Side-chain replacements in a nanobody against a Bosea SLOG family protein

Our target is a SLOG family protein from Bosea, possibly a single domain of it.

Target sequence: MTTAIICGGRSYGIVPSDHAPAAYERLRADADREKARLAQILMAAVDRLGIDRMVMGDQKGADYLASSWCHEHDVPFQVYEADWRTHGDAAGPIRNLQMIKEERPMPEICIAFPGSRGTRNMVKQAQAHFLRVIPIDWTP

Starting nanobody, numbered sequentially along the chain: EVQLVESGGGLVQTGDSLRLSCAASGSDISGYPMAWFRQAPGKQRELVARVLDTGSTWYADFAKVRFTISRDTAKQTVYLQMSSLRPEDTAVYYCAVNIGFESYWGQGTQVTVSS

Folding the sequences together gives this model.
């Protein structure tokens, strides 16, 4: 059994709710493209990398798209929730570490969609624990 | 400052066993992830095996049956037991520890496996 961590930005595949009306069609097209890209990558992870279990956080964007995709395609998955009440700003990093240390079987790969500080933390933690990291569409 | 020193490499024949050692000094490494990497001439450095502070291990496919990573907390040492060695295992083997987000590496020990 090969388990992947899936991560990415909270805005990945999402139209911001407070957008200017004139921006809607462009933002919708961007979100649709990102949704399609994530689905394509997860399918390839199953078909080409032999990934048969996925774990992700509980945020909007990439996390939600990944768990929804796994549910729709009958791929085993586990969502790891961050406890913001207990840990405040540390809740995300603590949850990210839990995915590495508590998940069984231990994850071997981290697939990272574009994101911000929380995604960078997930990647740093994966690297710090010697996991393979596959960045998707990151600008060099 | 943590320092890592590998030892136990050498010239051996196909089918032989070797135990590599990585001695740490300067810091207690028992709470941190450790790994062995190798680099053959003209190739990129590749992960061989890792062990987390929880005791959980992982092995590359080529190592999964033949190699064992372990640590001795009292001696601040991590080991790579290699058996059934093959010429394609010829490489410089490096030990690494990650403390926080910083990586610390040893100087490497040469393993050469003759046919």
């Amino acid at each position: 059994m090969t388990t992947a961590i899936i991560c990415g930005g909270r805005s990945y595949g999402i139209v911001p709710s407070d957008h200017a009306p004139a921006a809607y069609e462009r933002l919708r097209a961007d979100a649709d493209r990102e949704k399609a890209r994530l689905a394509q990558i997860l399918m390839a992870a199953v078909d080409r990398l032999g990934i048969d279990r996925m774990v992700m956080g509980d945020q909007k964007g990439a996390d939600y798209l990944a768990s929804s995709w796994c549910h729709e395609h009958d791929v085993p998955f586990q969502v790891y929730e961050a406890d913001w009440r207990t840990h405040g700003d540390a809740a995300g990093p603590i949850r990210n570490l839990q995915m590495i240390k508590e998940e069984r079987p231990m994850p071997e790969i981290c697939i990272a969609f574009p994101g911000s500080r929380g995604t960078r933390n997930m990647v740093k933690q994966a690297q710090a624990h010697f996991l393979r990291v596959i960045p998707i569409d990151w600008t060099p | 400052e943590v320092q890592l020193v590998e030892s136990g490499g050498g010239l051996v024949q196909t089918g032989d066993s070797l135990r590599l050692s990585c001695a740490a000094s300067g810091s207690d490494i028992s709470g941190y992830p450790m790994a062995w990497f190798r680099q053959a001439p003209g190739k990129q450095r590749e992960l061989v095996a890792r062990v987390l502070d929880t005791g959980s291990t992982w092995y590359a496919d080529f190592a999964k049956v033949r190699f064992t990573i372990s640590r001795d907390t009292a001696k601040q040492t991590v080991y790579l037991q290699m058996s059934s060695l093959r010429p394609e295992d010829t490489a410089v083997y490096y030990c690494a520890v990650n403390i926080g987000f910083e990586s610390y590496w040893g100087q490497g020990t040469q393993v050469t496996v003759s046919s």

All structures and binding effects here are model predictions, and experiments might show something different.

We begin with Trp58Tyr, in the nanobody's CDR2, where tryptophan lies against the target's Glu108 and hydrogen-bonds to it. The replacement is predicted to be deleterious, so we keep the starting design. The variant cannot be placed reliably on the target. Tyrosine is also an aromatic donor, but it may not reproduce the indole's broad surface and bonding geometry.

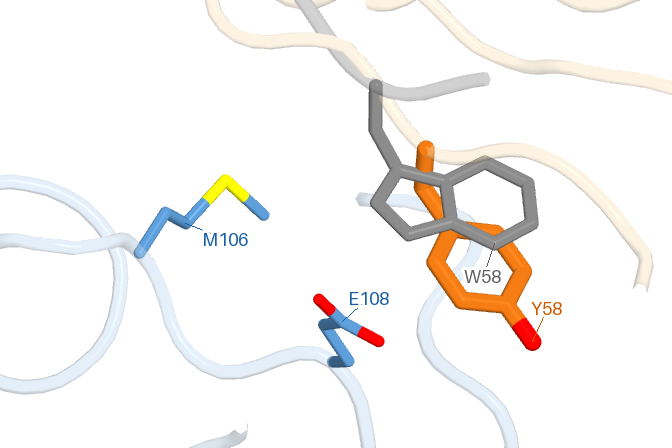
Trp58Tyr beside the target's Met106 and Glu108, with the old side chain gray, the new one orange and target residues blue. These views use one predicted model apiece and draw its polar contacts as dashes; a bond that most other predictions lack is treated as absent in the text.

Next comes Pro33Val in CDR1, where proline rests on the target's His129 and Phe130. Predicted affinity is lower, and we set it aside. Again the binding arrangement is uncertain. Valine is similarly small and nonpolar, so what is missed may be the shape of the proline ring or its restraint on the backbone.

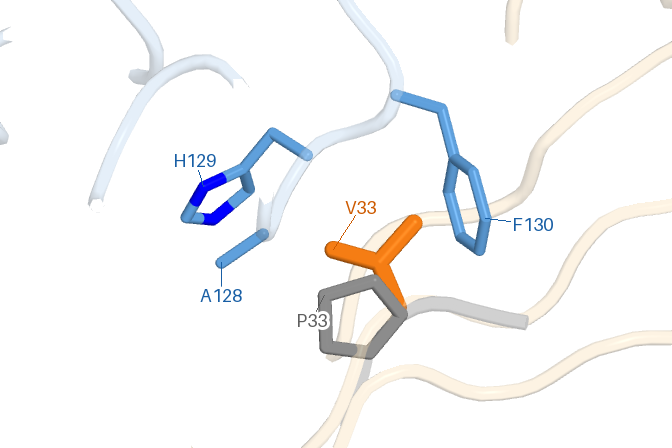
Pro33Val with the target's Ala128, His129 and Phe130.

In CDR3, we try Phe101Leu. The nanobody's phenylalanine lies across Lys124, Gln125 and Ala128 on a target helix. This is predicted to be neutral, and phenylalanine stays. Leucine retains only the Lys124 contact, which suggests that the rest of the ring's packing adds little in this setting.

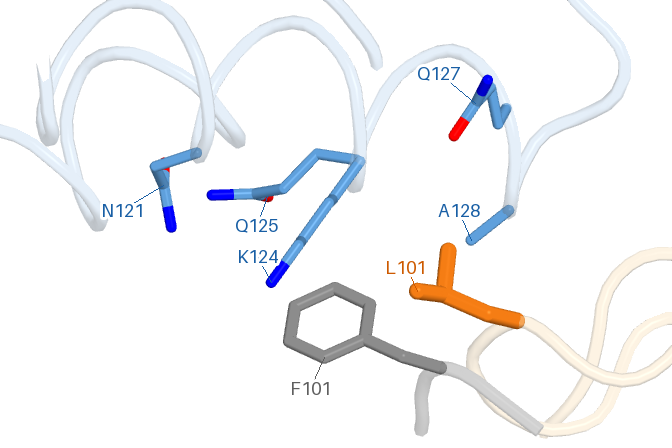
Phe101Leu with the target's Asn121, Lys124, Gln125, Gln127 and Ala128.

Nearby is Asn98Gly. This CDR3 asparagine hydrogen-bonds to the backbone of the target's Ala128 and presses against that residue and Phe130. The replacement is predicted to be beneficial, and the variant becomes the current lead. Glycine only grazes those target residues, and the nanobody's Phe101 loses touch with Ala128. Lost contacts do not explain a gain, but perhaps glycine relieves crowding or lets the loop bend more comfortably.

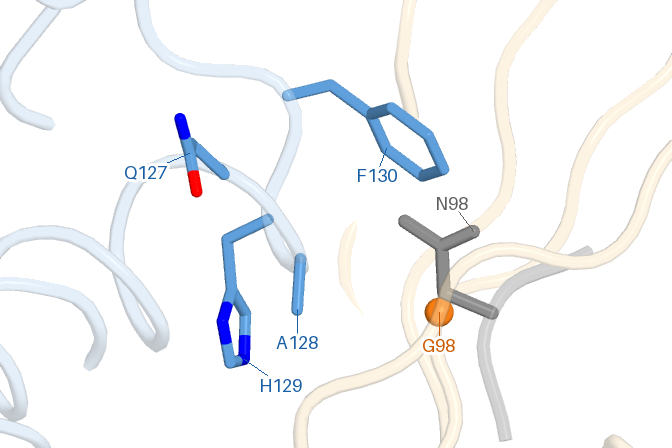
Asn98Gly with the target's Gln127, Ala128, His129 and Phe130.

With Gly98 in place, we try Phe101Asp, removing the ring that now rests on the target's Lys124 and Gln125. Predicted affinity is lower than for the current lead. Aspartate keeps contact with Lys124 and forms a salt bridge to it, but leaves Gln125, while the nanobody's Arg50 loses its bond to the target's Pro107 backbone. An ion pair that competes with water may be poor compensation for nonpolar packing.

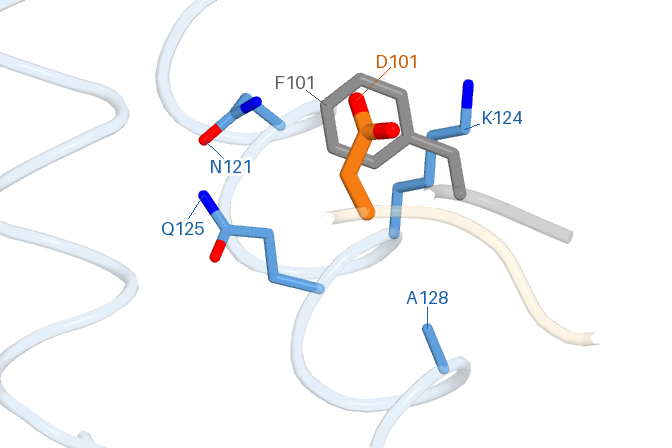
Phe101Asp with the target's Asn121, Lys124, Gln125 and Ala128.

Now consider Ser103Gln, also in CDR3. Serine scarcely reaches the target's Gln127, Ala128 and Phe130. Predicted affinity is much higher, and we carry this forward with Gly98. Glutamine hydrogen-bonds to the Gln127 backbone and lies against Phe130, so its extra length probably supplies both a polar anchor and packing surface. Elsewhere, the nanobody's Arg50 trades a backbone bond to Phe130 for one to His129 and leaves Met106, and its Pro33 comes off Phe130.

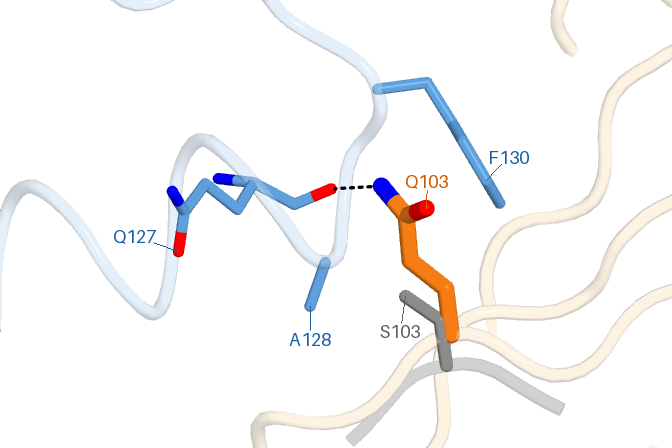
Ser103Gln with the target's Gln127, Ala128 and Phe130.

We return to Phe101Leu on this new background, where the ring still covers the target's Lys124 and Gln125. This time the replacement is predicted to be deleterious, and phenylalanine remains. Leucine touches the same residues, but the interface shifts. The nanobody's Arg50 and Pro33 regain their earlier contacts, Arg50 gives up the target's His129, Leu52 leaves the target's Lys101, and Ser56 loses a hydrogen bond to the target's Arg104. The ring may help hold the newer arrangement, which would explain why the same replacement was tolerated before.

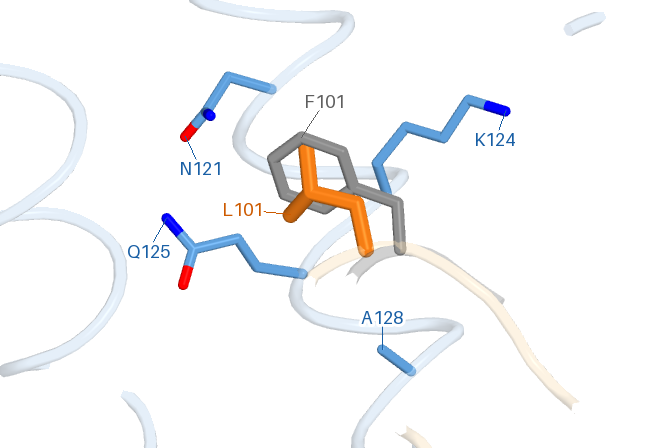
Phe101Leu with the target's Asn121, Lys124, Gln125 and Ala128.

Gly98Asn restores the original CDR3 residue where glycine only brushes the target's Ala128 and Phe130. Predicted affinity is much lower, so glycine stays. Asparagine packs against both and hydrogen-bonds to the Gln127 and Ala128 backbone. The nanobody gains some packing elsewhere, but its Leu52, Ser56 and Trp58 lose contact with the target's Lys101, Arg104 and Met106, respectively. A side chain here may tilt the nanobody, making local bonds at the expense of the overall fit.

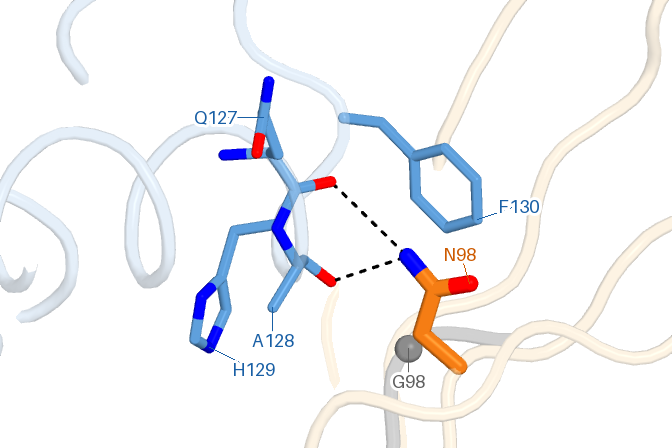
Gly98Asn with the target's Gln127, Ala128, His129 and Phe130.

Further along CDR3 we try Gly100Asp, at a glycine that just skims the target's Ala128. The replacement is predicted to be neutral and is not adopted. Aspartate finds no lasting partner on the target, and probably faces solvent.

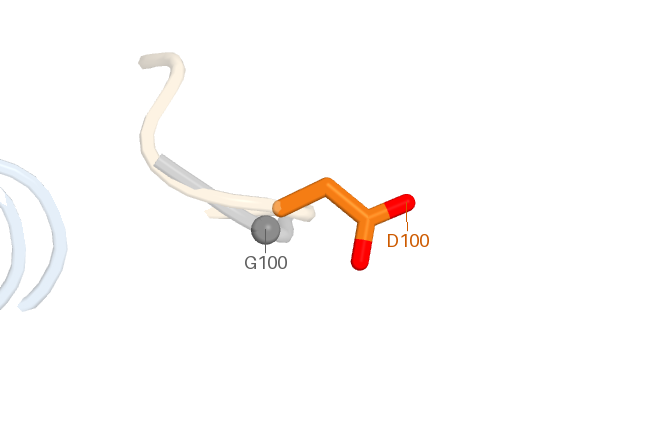
Gly100Asp, with no target residue close enough to be drawn.

Back in CDR2, Leu52Gln replaces a leucine that leans on the target's Lys101 and Met106. Predicted affinity is lower, and leucine is retained. Glutamine keeps Met106, leaves Lys101 and bonds to the His129 backbone, while the nanobody's Arg50 switches from His129 to the Phe130 backbone. The nanobody's Pro33 regains Phe130, but its Ser56 loses Arg104 and its Trp58 loses Met106. Methionine and the hydrocarbon stem of lysine probably suit a nonpolar neighbor better than an amide.

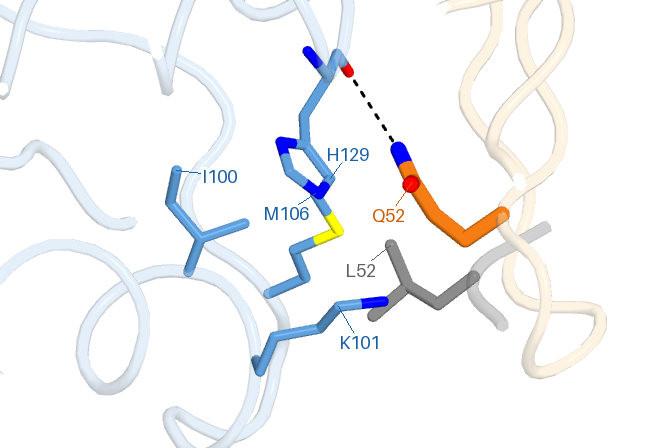
Leu52Gln with the target's Ile100, Lys101, Met106 and His129.

Our next trial is Val97Pro, at a CDR3 valine with only glancing contact to the target's Phe130. This is predicted to be strongly deleterious, and we discard it. No dependable complex emerges. So little direct contact cannot account for that; more likely, proline's constrained backbone and missing amide hydrogen disturb the base of the loop.

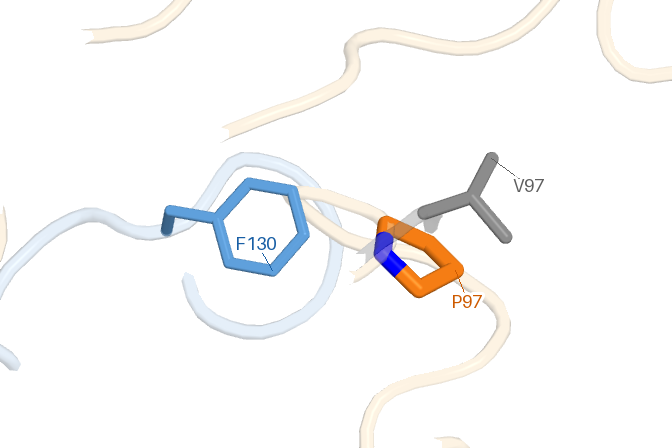
Val97Pro laid onto the current lead's pose, with the target's Phe130.

One position earlier, Ala96Phe replaces a methyl group that sits against the target's Phe130. Predicted affinity is far lower, so alanine stays. The model cannot settle on a binding mode. Although aromatic rings often pack well together, this one probably takes up space that the target's ring needs.

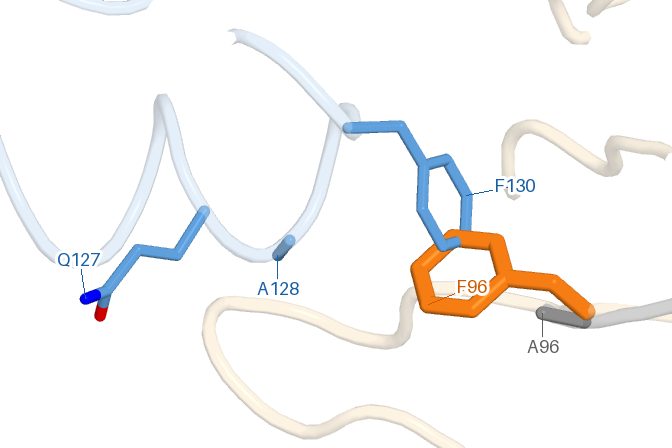
Ala96Phe laid onto the current lead's pose, with the target's Gln127, Ala128 and Phe130.

Asp53Ala removes a CDR2 carboxylate that forms a salt bridge with the target's Lys101. The replacement is predicted to be highly deleterious and is dropped. The variant's position on the target is unresolved. Alanine cannot pair with lysine, so this bridge, unlike the one tried at nanobody position 101, seems to be an important anchor.

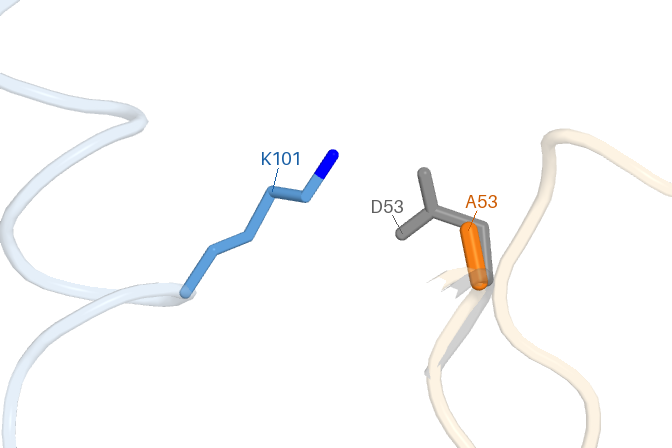
Asp53Ala laid onto the current lead's pose, with the target's Lys101.

Staying in CDR2, we try Thr57Ala, where threonine makes only marginal contact with the target's Met106. Predicted affinity is higher, and Ala57 joins Gly98 and Gln103 in the current lead. Alanine's contact with Met106 is just as marginal, so the contacts leave the gain unexplained.

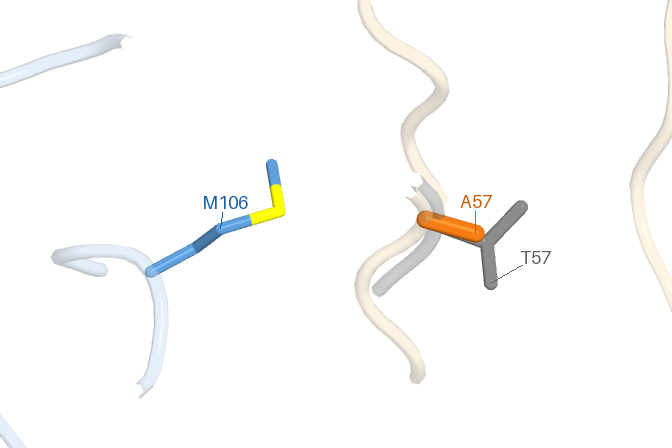
Thr57Ala with the target's Met106.

We turn to Arg50Tyr. This CDR2 arginine hydrogen-bonds to the backbone of the target's Pro107 and His129 and lies along Phe130 and Leu131. Predicted affinity is much lower, and we keep arginine. No trustworthy docking is found for the variant. A rigid tyrosine probably cannot match the way arginine's flexible stem packs while its tip donates bonds to separate stretches of backbone.

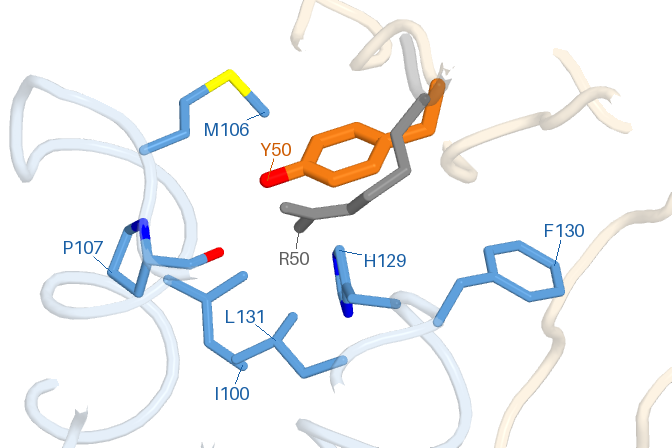
Arg50Tyr laid onto the current lead's pose, with the target's Ile100, Met106, Pro107, His129, Phe130 and Leu131.

Leu52Ser revisits the CDR2 leucine resting on the target's Lys101 and Met106. It is predicted to be strongly deleterious, and leucine stays. Serine makes no persistent target contact. The nanobody's Pro33 regains Phe130, but its Arg50 loses His129 and Leu131, and its Ser56 loses Arg104. Together with the milder loss for glutamine, this suggests that the position needs both bulk and nonpolar character.

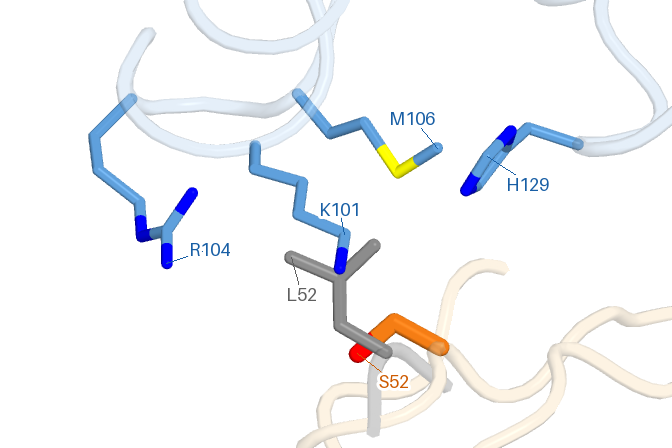
Leu52Ser with the target's Lys101, Arg104, Met106 and His129.

The best design overall carries Thr57Ala/Asn98Gly/Ser103Gln. Its predicted affinity is much higher than that of the starting nanobody, and its interface is modelled with confidence.

Final nanobody sequence: EVQLVESGGGLVQTGDSLRLSCAASGSDISGYPMAWFRQAPGKQRELVARVLDTGSAWYADFAKVRFTISRDTAKQTVYLQMSSLRPEDTAVYYCAVGIGFEQYWGQGTQVTVSS

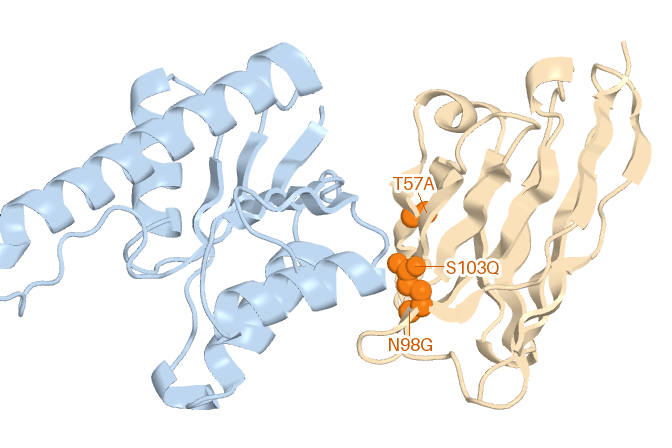
The whole final complex, with the target pale blue, the nanobody pale orange and the side chains that differ from the start as orange spheres.

So what does this target want? The predictions favor a close fit around its Phe130, supplied by the nanobody's Ala35, Phe37, Arg50, Ala96 and Gln103, although positions 35 and 37 are untested. They favor a small side chain at nanobody position 96, glycine at 98, and proline at 33 against the target's His129. The target's backbone is best met by long hydrogen-bond donors, with Arg50 reaching Pro107 and His129, and Gln103 reaching Gln127.

In CDR2, the predictions favor nonpolar Leu52 against the target's Lys101 and Met106, acidic Asp53 paired with that lysine, and Trp58 spanning Met106 and Glu108. The nanobody's Ser56 adds a bond to the target's Arg104, and alanine is preferred to threonine at 57. In CDR3, they favor aromatic Phe101 over the target's Lys124 and Gln125, while position 100 tolerates aspartate.

They disfavor bulk at nanobody position 96, proline at 97, asparagine at 98, polar replacements at 52, and giving up Arg50 or Asp53. Nor do they reward every added bond, since a new hydrogen bond or salt bridge can come with lower predicted affinity when contacts elsewhere are lost.